The target is a peptidase inhibitor family I36 protein from Nocardiopsis, possibly a single domain of it: MTVLKKGLISATTAGAMLFTGTAVAAPAQAATGWDRCPHGYACLFSQPDGQGTIGIFKYGSPDLRQQGLDDNVRSVWNRAGATLALFSGYNHIGLTTTFPAYDHPSNSTDTEAGSAKVAW

The starting design is an 81-residue minibinder: GRIITITIQGKKFDFKLHAKTEEARDKQLVSNFRFIYSEFREDGIKFKKKDLESFMKQLKEKGLLSEKLEKRLREAYKELQ

The predicted pose of the binder on its target:
């Protein structure tokens, strides 16, 4: 055990969030809220109101565990130009709901999501 | 939210409706249509005009089809051609 593990809460760049998609990955983002969702992408959030861990997708994810969002999607903003679909299982199995292209941000009462797809 | 089942060419699609206003629900229903169309395109299966009519008929049977929504769905179908 090292002080670094305790310092991990505070030592790295704030908001050490991983952006997925086509953007050049900056290892940390200090921003919070909805504005972290770039235009042209679908975004999933682990907390209401665009808070918490963000997943940013051009095309989707076969396994939301890779983004720390498995069964933990609490808000959504589909800024992509195509339908966003959520699935309860992995590999896009168990379609549950869709969000229209260029949607408004919204909180989700359905936290059971294992994968996502942007249906270009 | 209400779960609806739409069947197109024998394939079932279950959608949870989460919108809280009629306008938002109509937009979600159009996105449901676009998703179904995309699945058929991805599978290389032709989505025909009769499939659009079937989608709308199923919505009508569920009390979800309005004149405004019908126009939007026909526009979406044209755009996807």
């Amino acid at each position: 055990m090292t002080v670094l593990k305790k310092g991990l809460i505070s030592a790295t760049t704030a908001g050490a969030m991983l952006f997925t998609g086509t953007a050049v990955a900056a290892p940390a983002q200090a921003a919070t809220g909805w504005d972290r969702c770039p235009h042209g992408y679908a975004c999933l959030f682990s907390q209401p109101d665009g808070q918490g861990t963000i997943g940013i997708f051009k095309y989707g994810s076969p396994d939301l565990r890779q983004q720390g969002l498995d069964d933990n999607v609490r808000s959504v903003w589909n800024r992509a130009g195509a339908t966003l679909a959520l699935f309860s299982g992995y590999n896009h199995i168990g379609l549950t709901t869709t969000f229209p292209a260029y949607d408004h941000p919204s909180n989700s009462t359905d936290t059971e999501a294992g994968s996502a797809k942007v249906a270009w | 939210g209400r779960i609806i089942t739409i069947t197109i060419q024998g394939k079932k699609f279950d959608f949870k409706l989460h919108a809280k206003t009629e306008e938002a629900r109509d937009k979600q229903l159009v996105s449901n249509f676009r998703f179904i169309y995309s699945e058929f395109r991805e599978d290389g299966i032709k989505f025909k005009k009769k499939d659009l009519e079937s989608f709308m008929k199923q919505l009508k049977e569920k009390g979800l089809l309005s004149e405004k929504l019908e126009k939007r769905l026909r526009e979406a179908y044209k755009e996807l051609q």

The site spans target strand residues A85, F87, T96 to F99 and K117, together with nearby loop residues including T83, L95, P100 and D110. The binder's second strand pairs with the target backbone at T96, and its first helix lies across the adjoining surface. All structures and effects on binding described here come from computation, not experiment. Each step edits the baseline, meaning the best design so far, and is compared with it.

## Step 1: S38->L

S38, in the binder's first helix, only grazes target A119 and W120. When introduced into this binder, S38->L is predicted to impair binding. The binder docks differently, and the leucine finds no lasting partner. A larger side chain may be hard to accommodate here in the original arrangement. The starting design remains the baseline.

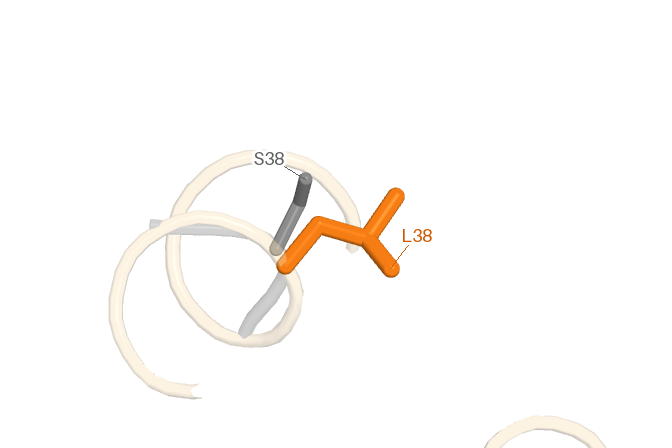
S38->L, with the old binder laid onto the new pose, the old side chain gray and the new one orange; target residues, otherwise blue, are too distant to be drawn. Dashes in these pictures mark polar contacts in a single prediction; a bond that most other predictions lack is treated as absent in the text.

## Step 2: S38->R/E39->A

This step replaces binder S38 along with its neighbor E39, which forms a salt bridge with target K117. With S38->R/E39->A, the binder is expected to grip the target far worse. No reliable bound arrangement emerges. Removing an acid and adding a positive charge near a target lysine is plausibly unfavorable, though the two effects cannot be separated.

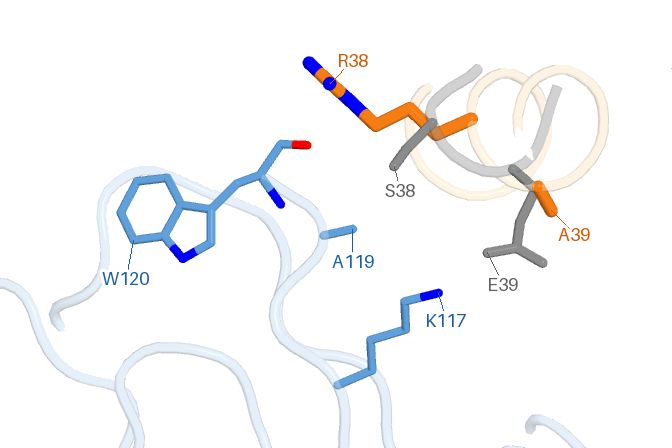
S38->R/E39->A with target K117, A119 and W120.

## Step 3: F15->Y/Q28->S

Binder F15, on the second strand, rests against target L95 and T98, while the helix residue Q28 hydrogen-bonds to target T97 and the backbone of T98. For variant F15->Y/Q28->S, computed affinity falls sharply relative to the baseline. The pose changes, leaving Y15 without a consistent contact and S28 just brushing target I93. Serine is probably too short to make the glutamine's bonds, and the tyrosine hydroxyl may add a cost.

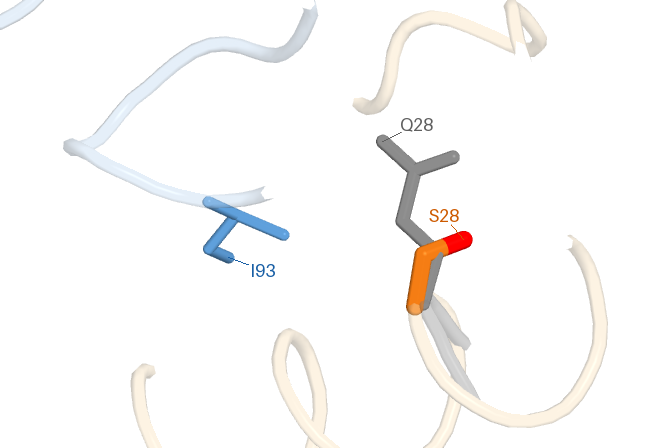
Q28->S with target I93, the old binder laid onto the new pose.

## Step 4: S38->Y/E42->W

Binder S38 lies near target A119 and W120, and E42, one helical turn on, pairs with target K117. Introduced together, S38->Y/E42->W greatly impair modelled binding. The binder adopts another pose in which neither aromatic ring holds on to the target. The added bulk apparently offers nothing to replace the salt bridge.

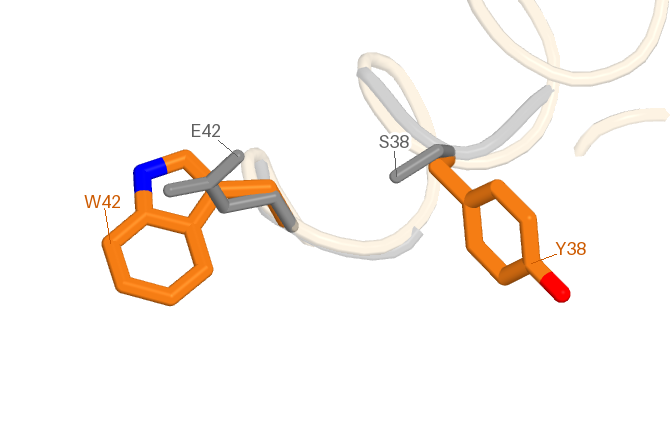
S38->Y/E42->W, with the old binder laid onto the new pose and no target residue near enough to draw.

## Step 5: Q28->E

Binder Q28, which bonds to target T97 and T98, becomes an acid of nearly identical shape. With Q28->E, the predicted grip is far worse. The binder shifts, and E28 has no stable contact. Glutamine's amide can donate a hydrogen bond to a backbone carbonyl, whereas glutamate cannot and is costly to bury. Shape alone therefore seems insufficient here.

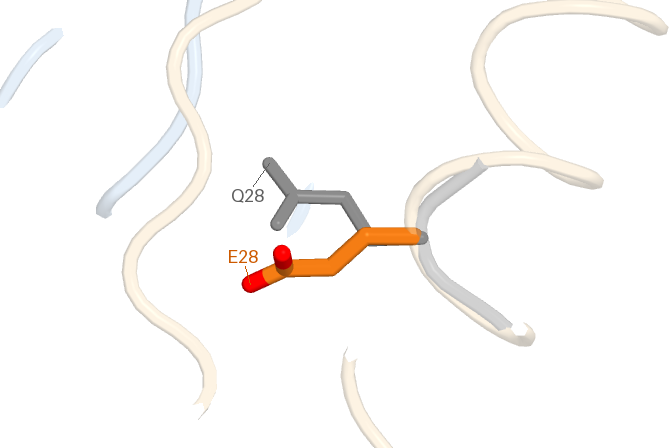
Q28->E, with the old binder laid onto the new pose and no target residue within drawing range.

## Step 6: S31->Q/N32->T

Binder helix residues S31 and N32 both hydrogen-bond to target T98, and S31 also fits against target T83 and P100. For S31->Q/N32->T, predicted affinity drops far below the baseline. The variant cannot be placed on the target with confidence. Glutamine may crowd the space that serine fits, and threonine may fail to reproduce the asparagine's bond.

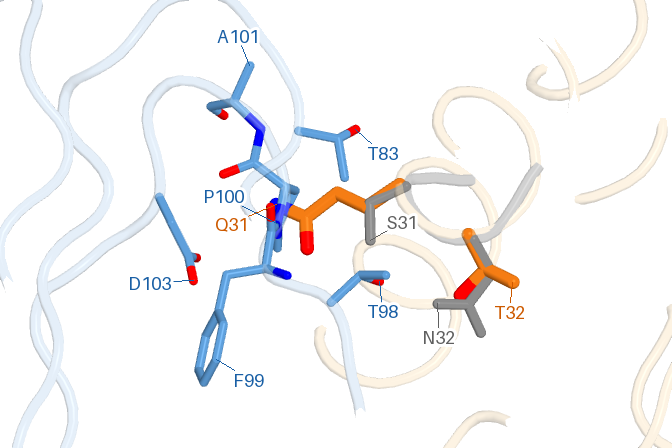
S31->Q/N32->T laid onto the earlier design's pose, with target residues including T83, T98 and P100.

## Step 7: F15->V/K16->G

Binder F15 contacts target L95 and T98. Its neighbor K16 bonds through its backbone to target T96 and T97 and forms a salt bridge with target D110. When introduced, F15->V/K16->G severely impair computed binding. The backbone bonds survive, but the salt bridge disappears and V15 reaches only L95. Strand pairing seems to need side-chain support, and glycine may also loosen the strand.

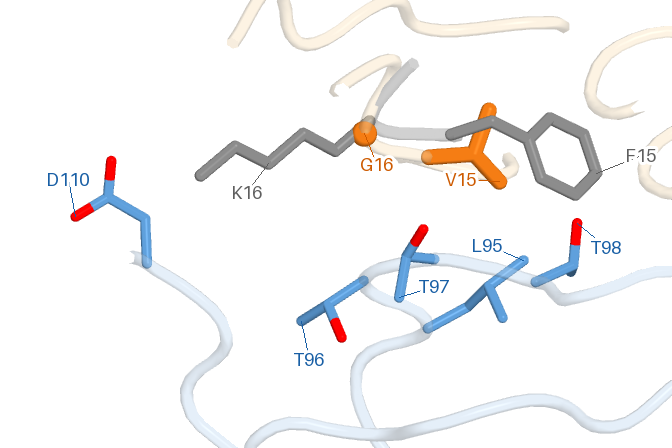
F15->V/K16->G with target L95 to T98 and D110.

## Step 8: F13->L

F13, on the binder's second strand, leans on target L95. With F13->L, the binder is predicted to grip worse. Leucine still touches L95, so the contacts alone do not explain the decline. The broader aromatic ring may cover that residue more fully.

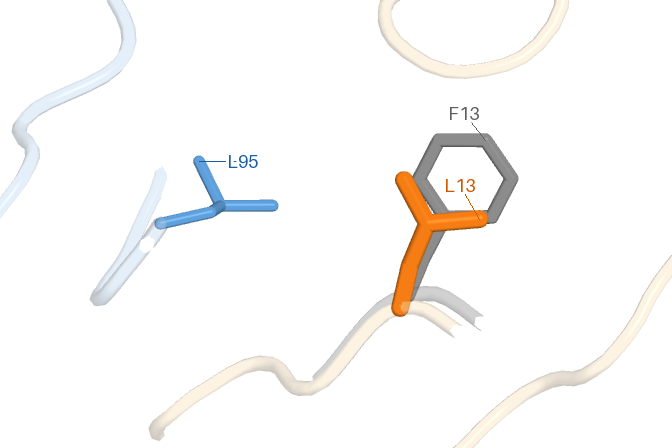
F13->L with target L95.

## Step 9: K16->E/E42->K

Both edits reverse a binder charge, since K16 pairs with target D110 and E42 with target K117. For K16->E/E42->K, modelled affinity is greatly decreased relative to the baseline. No dependable pose is found. In the original arrangement each new residue would face a like charge, so repulsion at either site is a plausible cause.

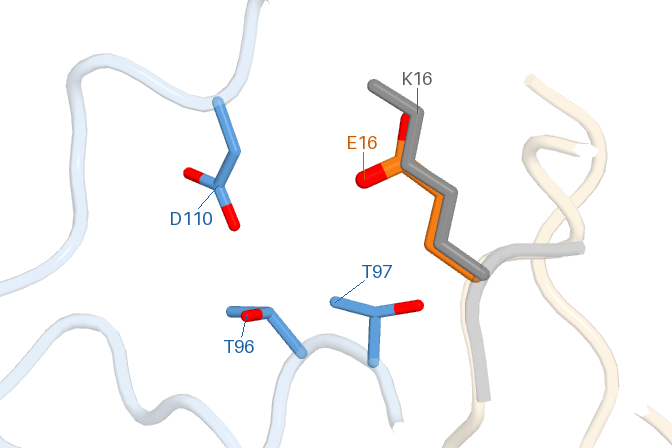
K16->E with target T96, T97 and D110.

## Step 10: D14->P

Binder D14 sits between the second strand's two phenylalanines and makes only glancing contact with target L95 and T96. When introduced into this binder, D14->P is predicted to improve binding. The proline ring settles against L95. It likely suits this nonpolar surface better than a carboxylate does, and it may hold the backbone in a favorable shape. This variant becomes the baseline.

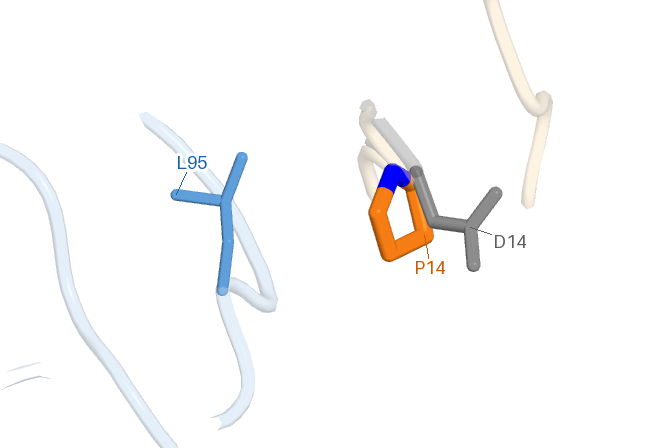
D14->P with target L95.

## Step 11: P14->R/E39->S

Binder P14 now rests on target L95, and E39 pairs with target K117. With P14->R/E39->S, the expected grip is much weaker. R14 merely skims target L95 and T96, S39 has no lasting partner, and binder F13 loses its contact with L95. Both the disturbed hydrophobic patch and the missing salt bridge could contribute.

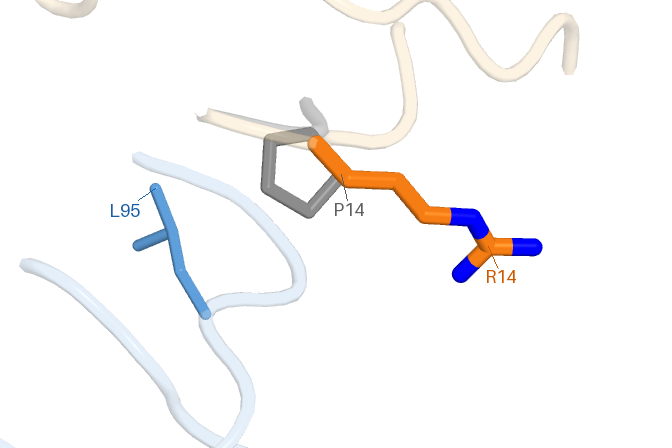
P14->R with target L95.

## Step 12: G1->H/F15->I

G1, at the binder's N terminus, lightly touches target D110, while F15 lies against target L95 and T98. For G1->H/F15->I, computed affinity falls far below the baseline. The bound arrangement becomes uncertain. Branched isoleucine may be a poor substitute for the flat ring, although an effect of the histidine cannot be excluded.

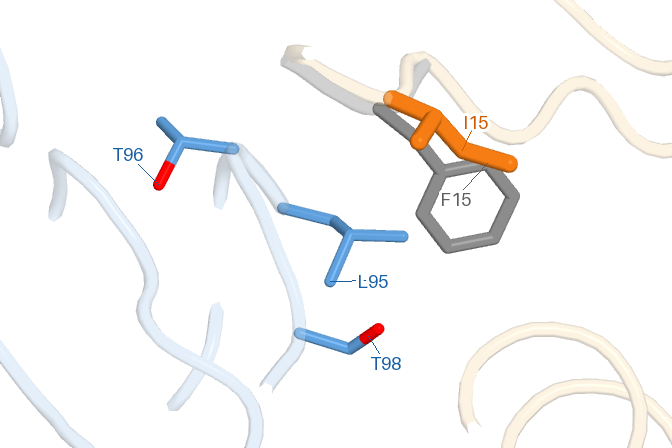
F15->I laid onto the earlier design's pose, with target L95, T96 and T98.

## Step 13: H18->T

H18, in the loop after the binder's second strand, lies against target T97 and F99 and hydrogen-bonds to the backbone of T98. Introducing H18->T strongly impairs predicted binding. Threonine keeps only a faint contact with T97, and binder K16 loses a hydrogen bond that it makes in the baseline to the backbone of target D110. The smaller residue probably cannot match the imidazole's combination of packing and hydrogen bonding.

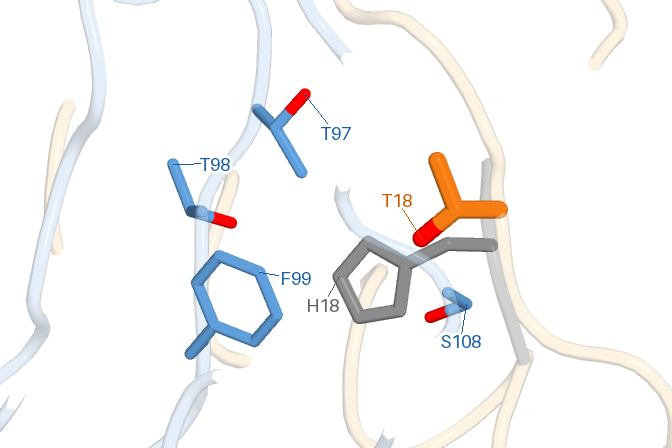
H18->T with target T97, T98, F99 and S108.

## Step 14: A24->E/K49->E

A24, in the binder's first helix, scarcely reaches target H104, and K49, in the second helix, has no regular target contact. With A24->E/K49->E, the binder is predicted to grip better. E24 lies against H104 and hydrogen-bonds to it, while E49 remains unengaged. The new contact is the likelier cause, but neither edit is tested alone. Binder K16 again loses its bond to the target D110 backbone, suggesting that this bond is dispensable. Both edits join P14 in the baseline.

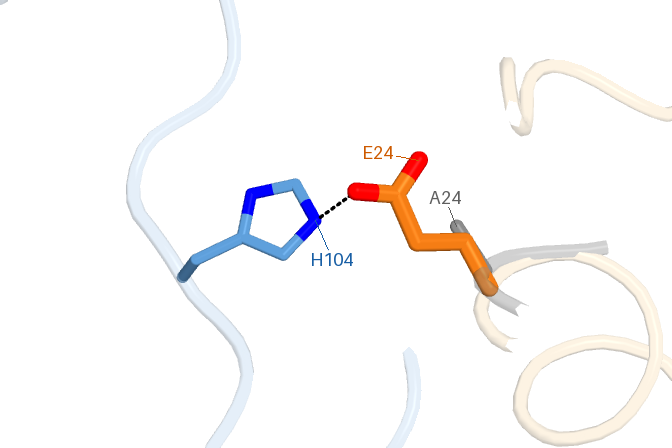
A24->E with target H104.

## Step 15: Q28->A/E42->D

These edits shorten binder Q28, which bonds to target T97 and T98, and binder E42, which pairs with target K117. For Q28->A/E42->D, expected affinity decreases steeply relative to the baseline. No trustworthy pose results. Alanine cannot make the amide's hydrogen bonds, and aspartate may fall short of the lysine. Step 5 makes position 28 a reasonable suspect without settling the matter.

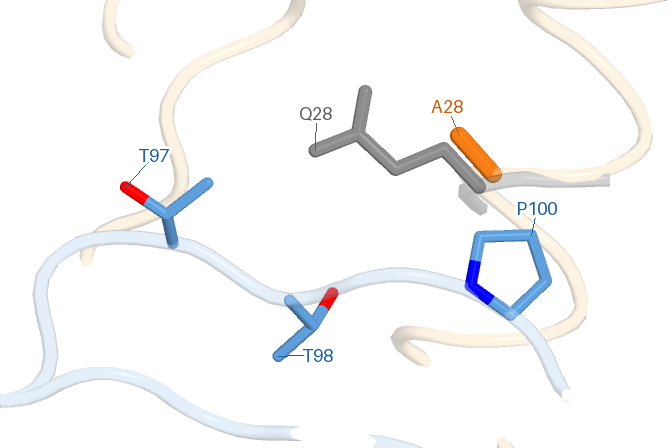
Q28->A with target T97, T98 and P100.

## Step 16: N32->P

Binder N32 hydrogen-bonds to target T98 from the middle of the first helix. When introduced, N32->P greatly impairs modelled binding. The binder can no longer be positioned reliably. Proline removes the side-chain amide and lacks the backbone NH that a helix needs, so it probably also distorts the segment carrying binder Q28, S31 and F35.

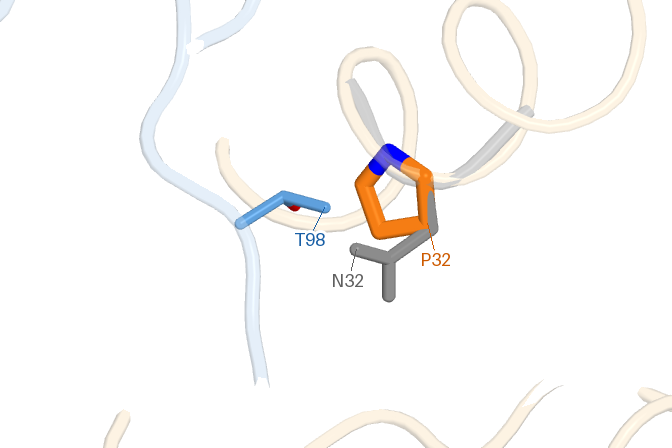
N32->P laid onto the earlier design's pose, with target T98.

## Step 17: F13->L

The edit from step 8 returns, now with binder F13 and P14 both against target L95. With F13->L, the computed grip is again worse. L13 keeps its contact with L95, but P14 loses its own. The phenylalanine may help seat this whole stretch of strand.

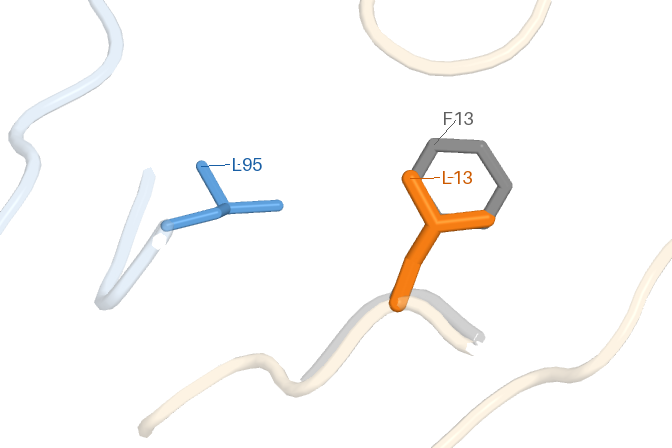
F13->L with target L95.

## Step 18: P14->V

Binder P14, in contact with target L95, is exchanged for another small nonpolar residue. For P14->V, predicted affinity is far lower than the baseline's. Valine only grazes target L95 and T96. Binder K16 gains a contact with target D110, and binder H18 a hydrogen bond to target T97, but these do not compensate. Proline's advantage thus seems to come from its ring geometry or backbone restraint more than from hydrophobicity alone.

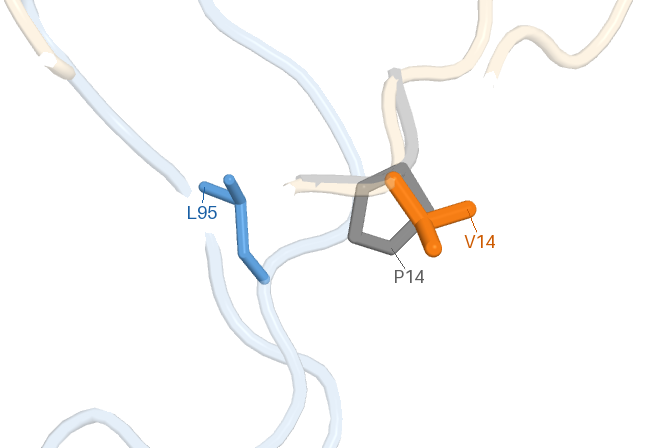
P14->V with target L95.

## Step 19: F15->Y/K16->E

Binder F15 contacts target L95 and T98, and K16 makes backbone bonds to target T96 and T97. Introduced together, F15->Y/K16->E are predicted to impair binding. E16 keeps the backbone bonds, and binder N32 gains one to target T98. However, Y15 now lies against T97 and T98, and both it and binder P14 lose L95. Weaker coverage of that leucine, or an acid near target D110, may be responsible. The decline is milder than in steps 3 and 9, hinting that Q28->S and E42->K mattered there, although the baseline differs.

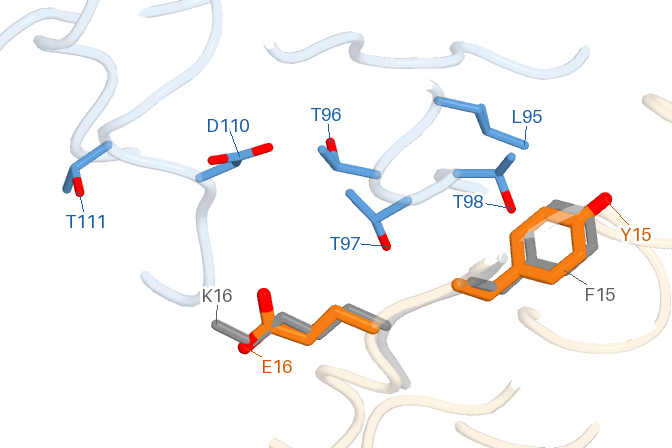
F15->Y/K16->E with target L95 to T98, D110 and T111.

## The resulting design

The best design overall comes from step 14 and carries D14->P/A24->E/K49->E: GRIITITIQGKKFPFKLHAKTEEERDKQLVSNFRFIYSEFREDGIKFKEKDLESFMKQLKEKGLLSEKLEKRLREAYKELQ

Its predicted binding is far better than that of the starting design, and its interface is modelled with confidence. Besides the contacts of P14 and E24, binder H18 now also touches target S108, and binder R41 hydrogen-bonds to the backbone of target W120. The starting salt bridge between binder K16 and target D110 is absent.

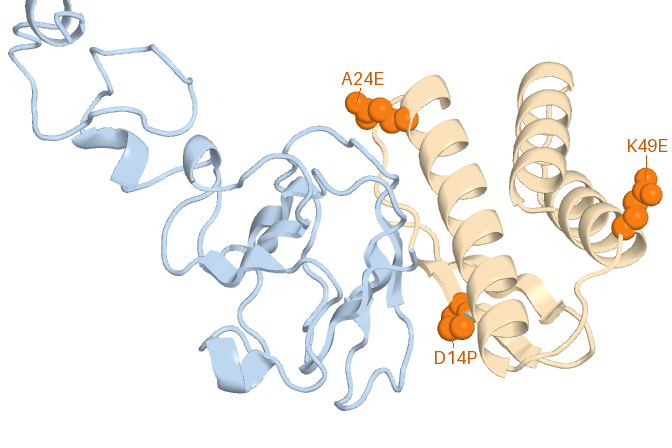
The whole final complex, with the target pale blue, the binder pale orange and the side chains that differ from the start as orange spheres.

## What this target wants from a binder

The predictions favor a strand that bonds to target T96 and T97 through the backbone of binder position 16 and covers target L95 with F13, P14 and F15. Around target T97 and T98, they favor well-fitted polar groups on the binder: histidine at 18, glutamine at 28, serine at 31 and asparagine at 32. Single edits support the choices at 13, 14, 18 and 28, whereas 15 and 31 change only in pairs, and the sole single edit at 32 is a proline. Binder F35 contacts target A85, F87, L95 and T98 and appears central, but is never varied.

At the margins, the favored binder has glutamates at 39 and 42 facing target K117, and another at 24 facing target H104. The predictions argue against bulky residues at binder position 38, an acid at 28, proline at 32 within the helix, smaller replacements for the strand phenylalanines or H18, and combinations that remove or reverse the charges facing target K117.